Editing a nanobody against a dinitrogenase iron-molybdenum cofactor biosynthesis domain-containing protein

The target, from Thermoanaerobacteraceae: MVKVAVGSNDKVHLSDKHFGMSKFFIIFEVDENSNFKKVEERENPYGDGKHRHAETEEIMEVLKDCDVLIGKSMGKESQRRIKEEWNKTPIVAKEVEMVEEAMKFYCEKYL

The starting nanobody: DVQLVESGGGVVQPGGSLRLSCVASGYTSSINTYGWYRQAPGKEREKVAHITSDGNTGYADSAKGRFTISRDESKNTVYLQMNSLRPEDTAAYYCRAVDIQGQEIYWGQGTLVTVSS

Computed backbone of the complex, before any changes:
């Protein structure tokens, strides 16, 4: 079972800012049939959706249990560290607007 | 660049078994997911199974309980064990590899499976 975190400021749309600035991470589980369900709306204690954002280490603390991280924006160095140092999959989905849409995109394109 | 070569297809009777192999070569360290797809004549290509680099698997409803995807990292090879084969499993089977960071999807050339009396 794969856990996926999607960055959001309103629990419906992907945050249009850096992933670490997200007020919330919406957590999904993906089963063996590539179906997904929301299991948690997690607050980000390090991000306020405006000015403050989590550093990579802080994101990994909050999302320790997640395997895949989806946002509209992530820095190249953050993406490298997430994959290489933390063995997680960062996905930048610039053209996706809705949290559920991001999950459909992941399951359909990358699974 | 990644190259995928399938093998193991053939003609088998209903109820039989086949094991397909997909050997990956090239820059395979960046691959996030391997999968098997199939296409029967006159039909769209459809997903059969996938396996992620960390070993998580998923199956289409038509394959669940009969097919098993697995990976041998030491041989850069992905397998599809197909049991209890039915005539409707007749198709060309394709190996697929996904590099999310590189935004590349690679396909093999396919191997033909025919399930017939």

The site spans target Met1 and Val2, Glu32 to Ser34, Asp67, a helix bearing Gln79 and Lys83, the strand from Thr89 to Val92, and Lys109 to Leu111 at the chain's end. All structures and binding outcomes here are computed predictions, not measurements. Numbering is sequential along each chain, without an antibody scheme. Each trial edits the working design, the best nanobody so far.

1. What happens with Asn32→Ile, Thr57→Ser and Tyr59→Lys? Asn32 in CDR1 grazes target Lys83 and Thr89; in CDR2, Thr57 grazes target Glu32 and Tyr59 hydrogen-bonds to it backbone to backbone. The variant scores below the starting design and is dropped. It has no reliable pose, so the cause is unclear.

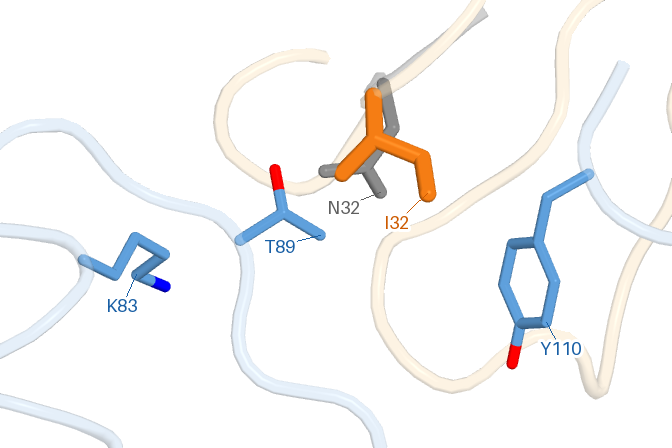
Asn32→Ile beside target Lys83, Thr89 and Tyr110, with the old side chain gray, the new one orange and target residues blue. Only one of the repeated predictions is pictured each time, with dashes for its possible hydrogen bonds; the text counts only contacts that most of the models share.

2. Does Ser29→Arg matter, at a CDR1 position without lasting target contact? It is predicted to diminish binding and is discarded. The nanobody's placement becomes uncertain, and no contact explains why.

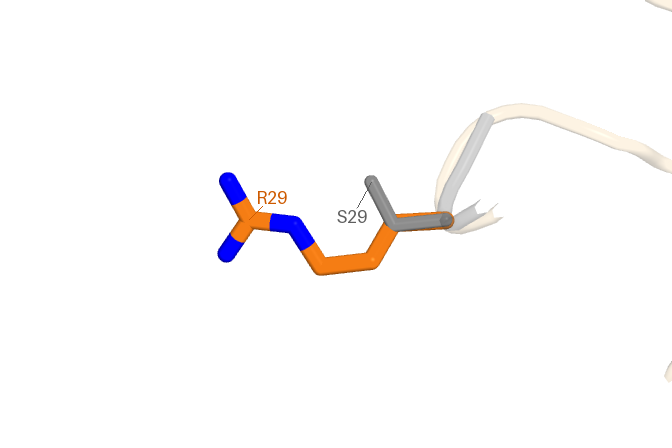
Ser29→Arg laid onto the earlier pose, with no target residue nearby.

3. How do His50→Phe, Asp54→Asn and Ile100→Pro fare? His50 rests on target Leu111, Asp54 lies near target Asp67, and Ile100 in CDR3 covers target Thr89, Ile91 and Tyr110. Predicted to bind more tightly, this becomes the working design. Phe50 and Pro100 keep the packing, Asn54 hydrogen-bonds to target Asp67, and binder Asn32 engages target Thr89, although binder Thr33 and Gln101 lose contacts. Relieving repulsion between two acids plausibly helps, but no edit is isolated.

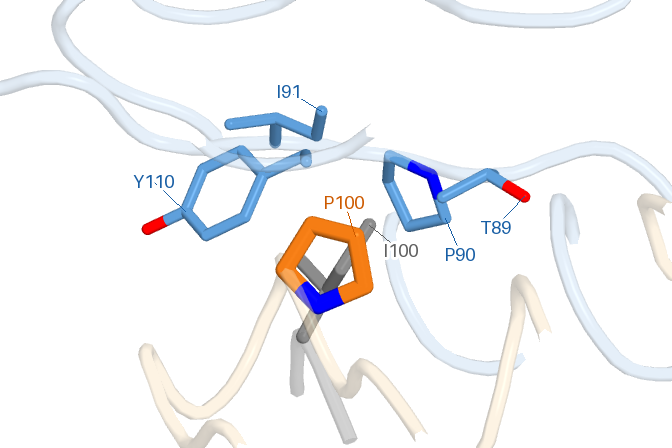
Ile100→Pro against target Thr89, Pro90, Ile91 and Tyr110.

4. What does Asn32→Asp do? Asn32 now touches and hydrogen-bonds to target Thr89. The edit scores above the working design and is kept. Asp32 retains both contacts and adds a salt bridge to target Lys83, so the gain likely comes from a complementary charge on a nearly unchanged shape.

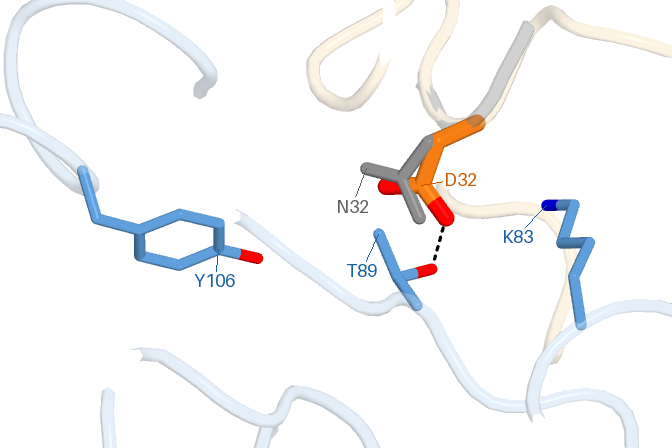
Asn32→Asp with target Lys83, Thr89 and Tyr106.

5. What follows from Ile31→Tyr and Tyr59→Asp? Ile31 brushes target Lys83, and Tyr59 has its backbone bond to target Glu32. The pair is inferior by the score and is set aside. Tyr31 adds no contact, while Asp59 keeps the bond but brings a negative charge near that glutamate, a possible source of repulsion.

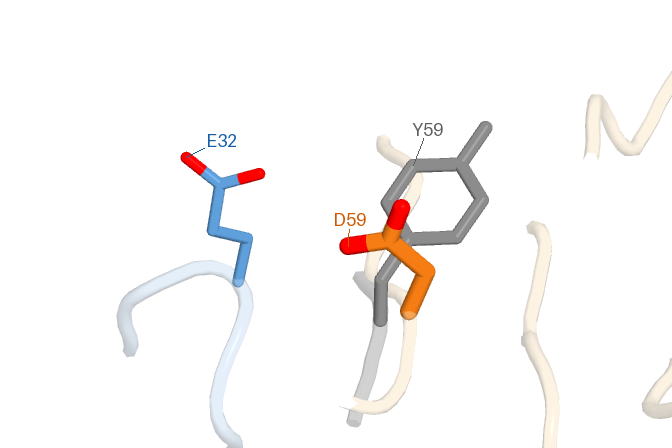
Tyr59→Asp next to target Glu32.

6. What about Thr33→Val with Gln101→Met? Thr33 skims target Tyr110 and Leu111; Gln101 hydrogen-bonds to target Gln79 and rests on target Pro90. Together they are predicted to boost binding, and both carry forward. Val33 packs against target Leu111, and Met101 against target Gln79, Lys83 and Pro90. The added nonpolar contact probably outweighs binder Arg96's lost bond to the target Leu111 backbone.

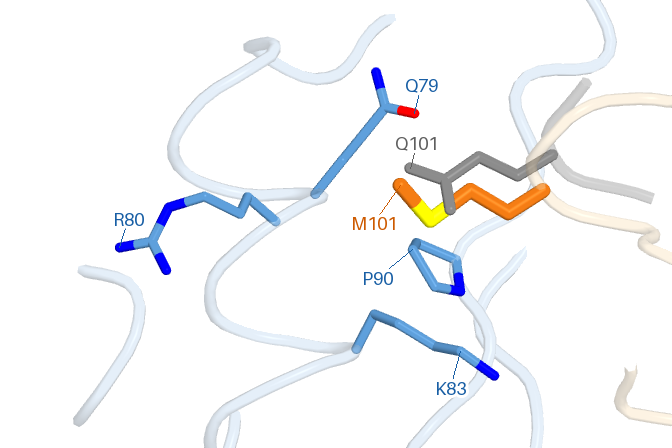
Gln101→Met among target Gln79, Arg80, Lys83 and Pro90.

7. How does the design respond to Phe50→Tyr, Asn56→Gly and Arg96→Glu? Phe50 contacts target Leu111, Asn56 bonds to the target Met1 backbone and lies against Met1 and Val2, and Arg96 bonds to the target Lys109 backbone. The variant scores far below the working design and is rejected. Tyr50 adds a bond to the target Asp31 backbone, but Gly56 scarcely reaches the target and Glu96 has no lasting contact. Those two losses may dominate.

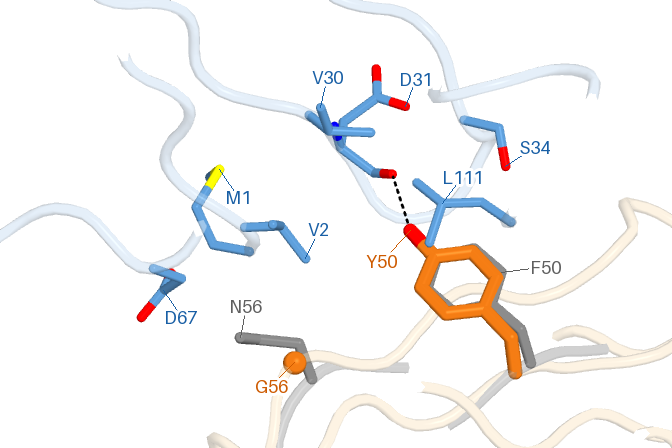
Phe50→Tyr and Asn56→Gly near target Met1, Val2, Asp31 and Leu111.

8. What comes of Ser29→Arg with Phe50→His? Ser29 now grazes target Lys83, and Phe50 sits on target Leu111. The score is about level, and the working design stays. Both replacements keep those contacts, suggesting that either ring serves at position 50, although opposing effects could cancel.

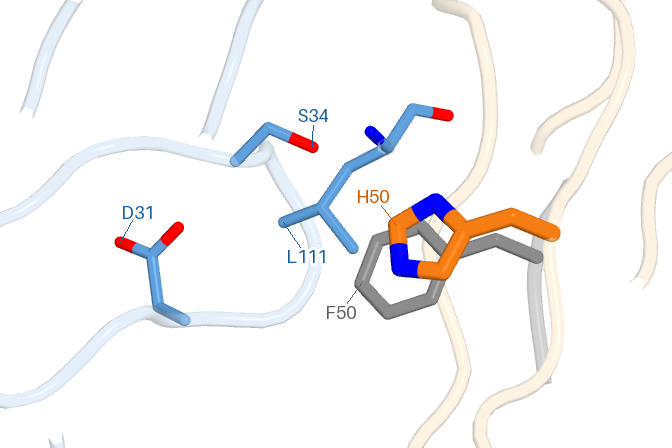
Phe50→His with target Asp31, Ser34 and Leu111.

9. Where do Phe50→His, Thr52→Ile, Asn56→Ser and Met101→Gln lead? On the target, Phe50 meets Leu111, Thr52 grazes Val2, Asn56 holds Met1 and Val2, and Met101 spans Gln79, Lys83 and Pro90. This set is predicted to bind more weakly and is dropped. His50 and Ile52 both touch target Leu111, but Ser56 keeps only the bond to target Met1, and Gln101 packs only against target Pro90. Thinner packing at these last two positions is a plausible cause.

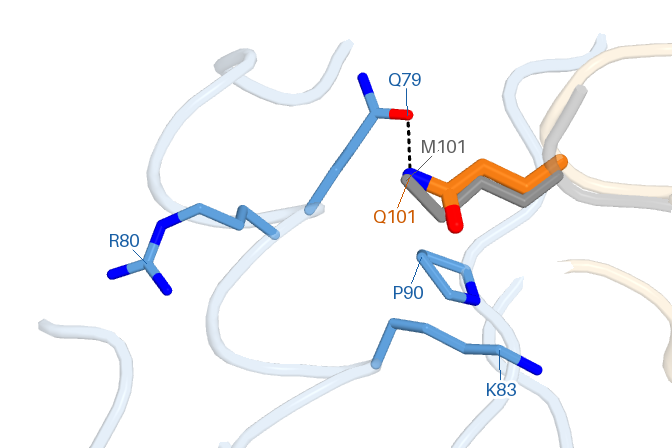
Met101→Gln facing target Gln79, Arg80, Lys83 and Pro90.

10. How do Tyr27→Phe, Phe50→His, Asn56→Ser and Asp99→Asn compare? Tyr27 and Asp99 lack lasting contacts, while Phe50 meets target Leu111 and Asn56 meets target Met1 and Val2. The combination is superior by the score, and all four are kept. Asn99 and binder Ser30 now hydrogen-bond to target Lys83. Phe27 stays clear, His50 retains target Leu111, and Ser56 holds target Met1. The new bonds to the lysine may explain the gain, though no single edit can be credited.

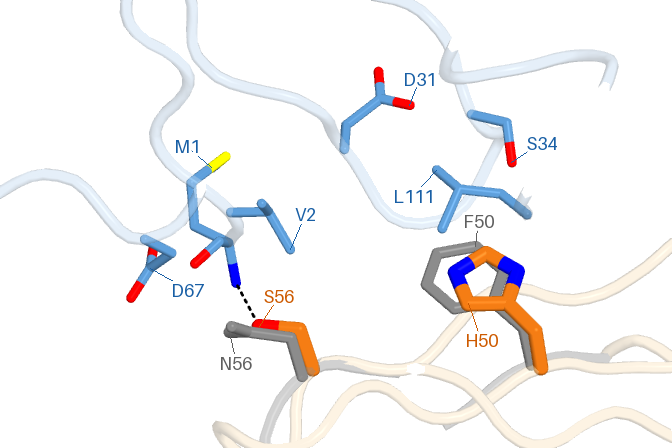
Asn56→Ser and Phe50→His near target Met1, Val2, Ser34 and Leu111.

11. What is the effect of Asp32→Asn, Asn99→Ser and Met101→Arg? All three old residues contact target Lys83, by salt bridge, hydrogen bond and packing respectively. Predicted binding diminishes sharply, and the edits are discarded. No dependable pose emerges, but removing an acid and adding a base near that lysine could be unfavorable.

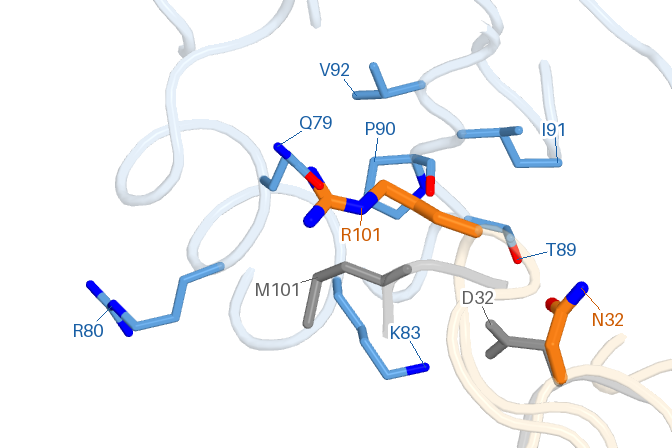
Met101→Arg and Asp32→Asn laid onto the earlier pose, near target Gln79, Lys83, Thr89 and Pro90.

12. What do Asp32→Leu, Thr52→Phe, Thr57→Arg and Ile105→Tyr bring? On the target, Asp32 engages Lys83 and Thr89, Thr52 rests on Val2, Thr57 brushes Glu32, and Ile105 lies against Lys109. The variant is far inferior by the score and is not kept. Its placement is uncertain; leucine cannot form the salt bridge, and the three bulkier residues might crowd the interface.

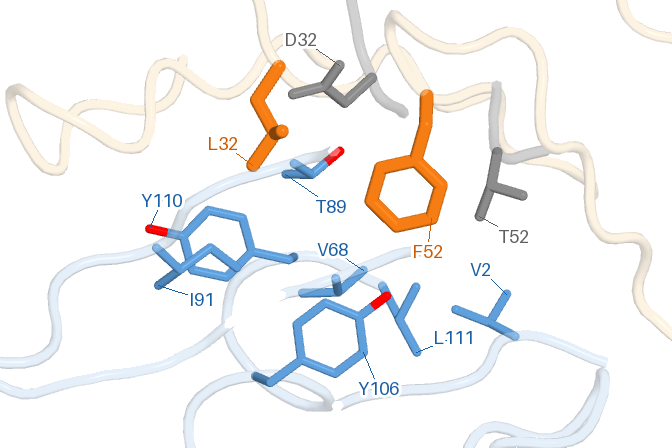
Asp32→Leu and Thr52→Phe with target Val2, Thr89, Tyr110 and Leu111.

13. How does Met101→Glu fare alone? Met101 lies across target Gln79, Lys83 and Pro90. The variant is predicted to bind much more weakly, so methionine stays. Glu101 makes no lasting contact, and target Lys83 loses its salt bridge to binder Asp32 and a bond to binder Ser30. Despite the nearby positive charge, this spot seems to prefer nonpolar packing to a carboxylate, which is costly to strip of water.

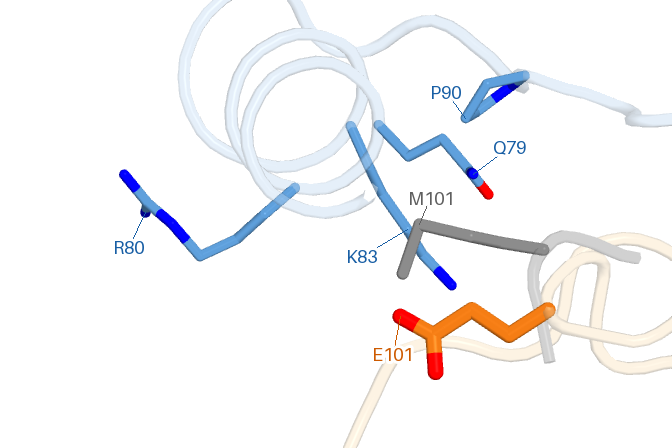
Met101→Glu beside target Gln79, Arg80, Lys83 and Pro90.

14. What results from Asp32→Asn, Asn99→Ser and Pro100→Met? Asp32 and Asn99 bond to target Lys83, while Pro100 covers target Thr89, Ile91 and Tyr110. The trio scores far below the working design and is dropped. Without a trustworthy pose, weaker bonding to the lysine and a more flexible CDR3 remain guesses.

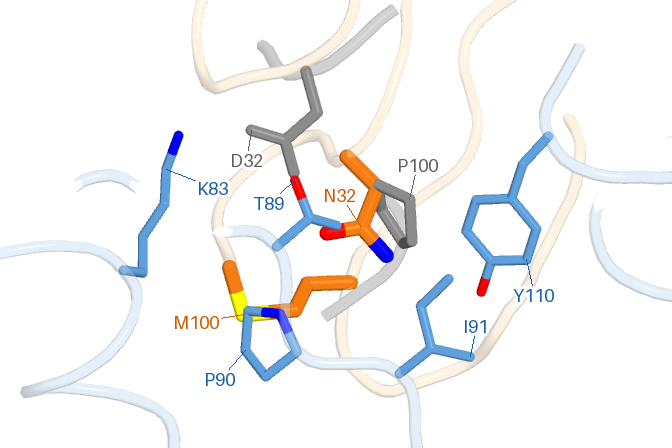
Pro100→Met and Asp32→Asn near target Lys83, Thr89, Ile91 and Tyr110.

15. What does Tyr59→Asn do? Tyr59 pairs its backbone with that of target Glu32. Predicted binding is essentially unchanged, and tyrosine stays. Asn59 makes the same bond, so the ring appears dispensable. This also fits charge repulsion as the problem with aspartate in trial 5.

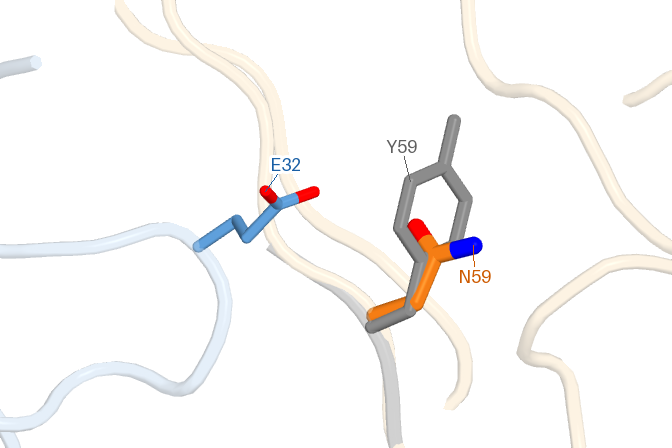
Tyr59→Asn alongside target Glu32.

16. What happens with Asn54→Ser, Tyr59→Lys, Arg96→Trp and Val98→Thr? On the target, Asn54 bonds to Met1 and Asp67, Tyr59 to Glu32 and Arg96 to Lys109, while Val98 rests on Tyr110. The edits are predicted to diminish binding greatly and are rejected. With four contacting residues changed and no reliable pose, the loss cannot be assigned.

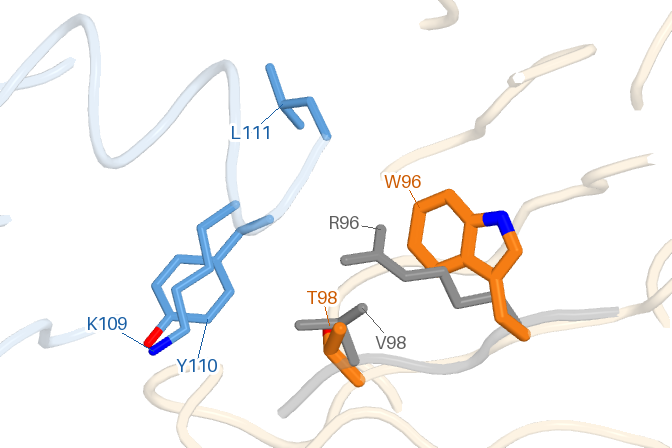
Arg96→Trp and Val98→Thr laid onto the earlier pose, by target Lys109, Tyr110 and Leu111.

17. How about Ser56→Glu with Thr57→Gln? Ser56 touches target Met1 and bonds to its backbone; Thr57 skims target Glu32. The pair scores below the working design and is left out. Glu56 keeps serine's contacts and reaches target Val2, but binder Thr52 loses that valine and binder Asn54 loses its bond to target Met1. The longer side chain may displace its neighbors.

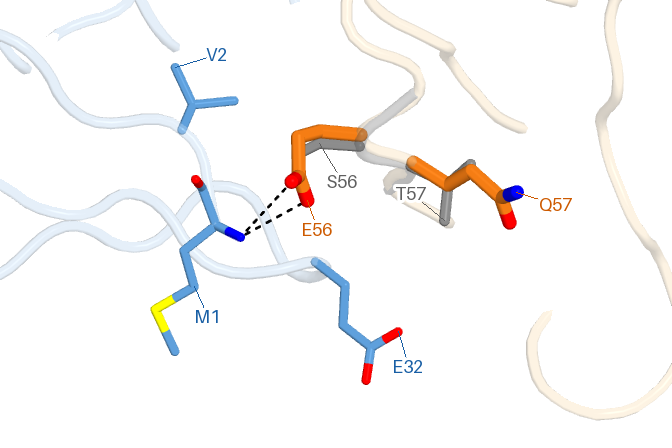
Ser56→Glu and Thr57→Gln with target Met1, Val2 and Glu32.

The best design overall comes from trial 10 and scores far above the start. It carries Tyr27→Phe, Asn32→Asp, Thr33→Val, Asp54→Asn, Asn56→Ser, Asp99→Asn, Ile100→Pro and Gln101→Met, and its interface is predicted with confidence.

Its sequence: DVQLVESGGGVVQPGGSLRLSCVASGFTSSIDVYGWYRQAPGKEREKVAHITSNGSTGYADSAKGRFTISRDESKNTVYLQMNSLRPEDTAAYYCRAVNPMGQEIYWGQGTLVTVSS

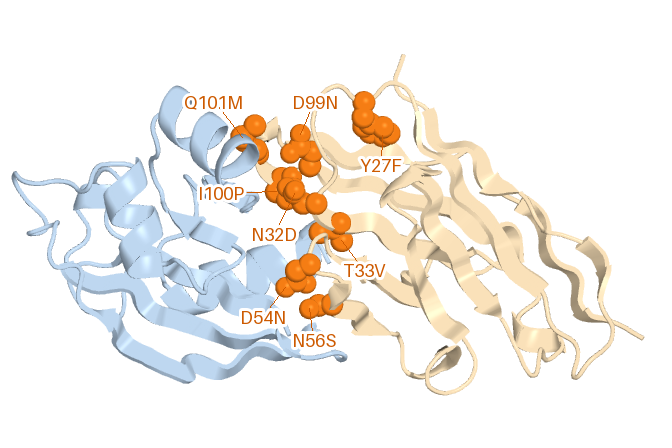
The final complex, with the target pale blue, the binder pale orange and side chains that differ from the start as orange spheres.

What does this target want from a binder? The predictions favor surrounding target Lys83 with an acid at binder position 32, hydrogen-bonding partners at 30 and 99, and a flexible nonpolar side chain at 101. Asp32 and Met101 have the clearest support, from single edits.

They also favor packing by binder Val33 and a ring at 50 against target Leu111, and by binder Val98 and Pro100 against target Tyr110. Neutral polar residues at binder 54 and 56 suit the patch around target Met1 and Asp67, while binder Tyr37, Lys47 and Arg96 bond to the backbone at the target's end. These preferences rest on modelled contacts and combined edits, so they are less certain.

The predictions disfavor glutamate at binder 101 and, more tentatively, giving up binder Asp32 or Arg96, or placing acids beside target Glu32 and Asp67.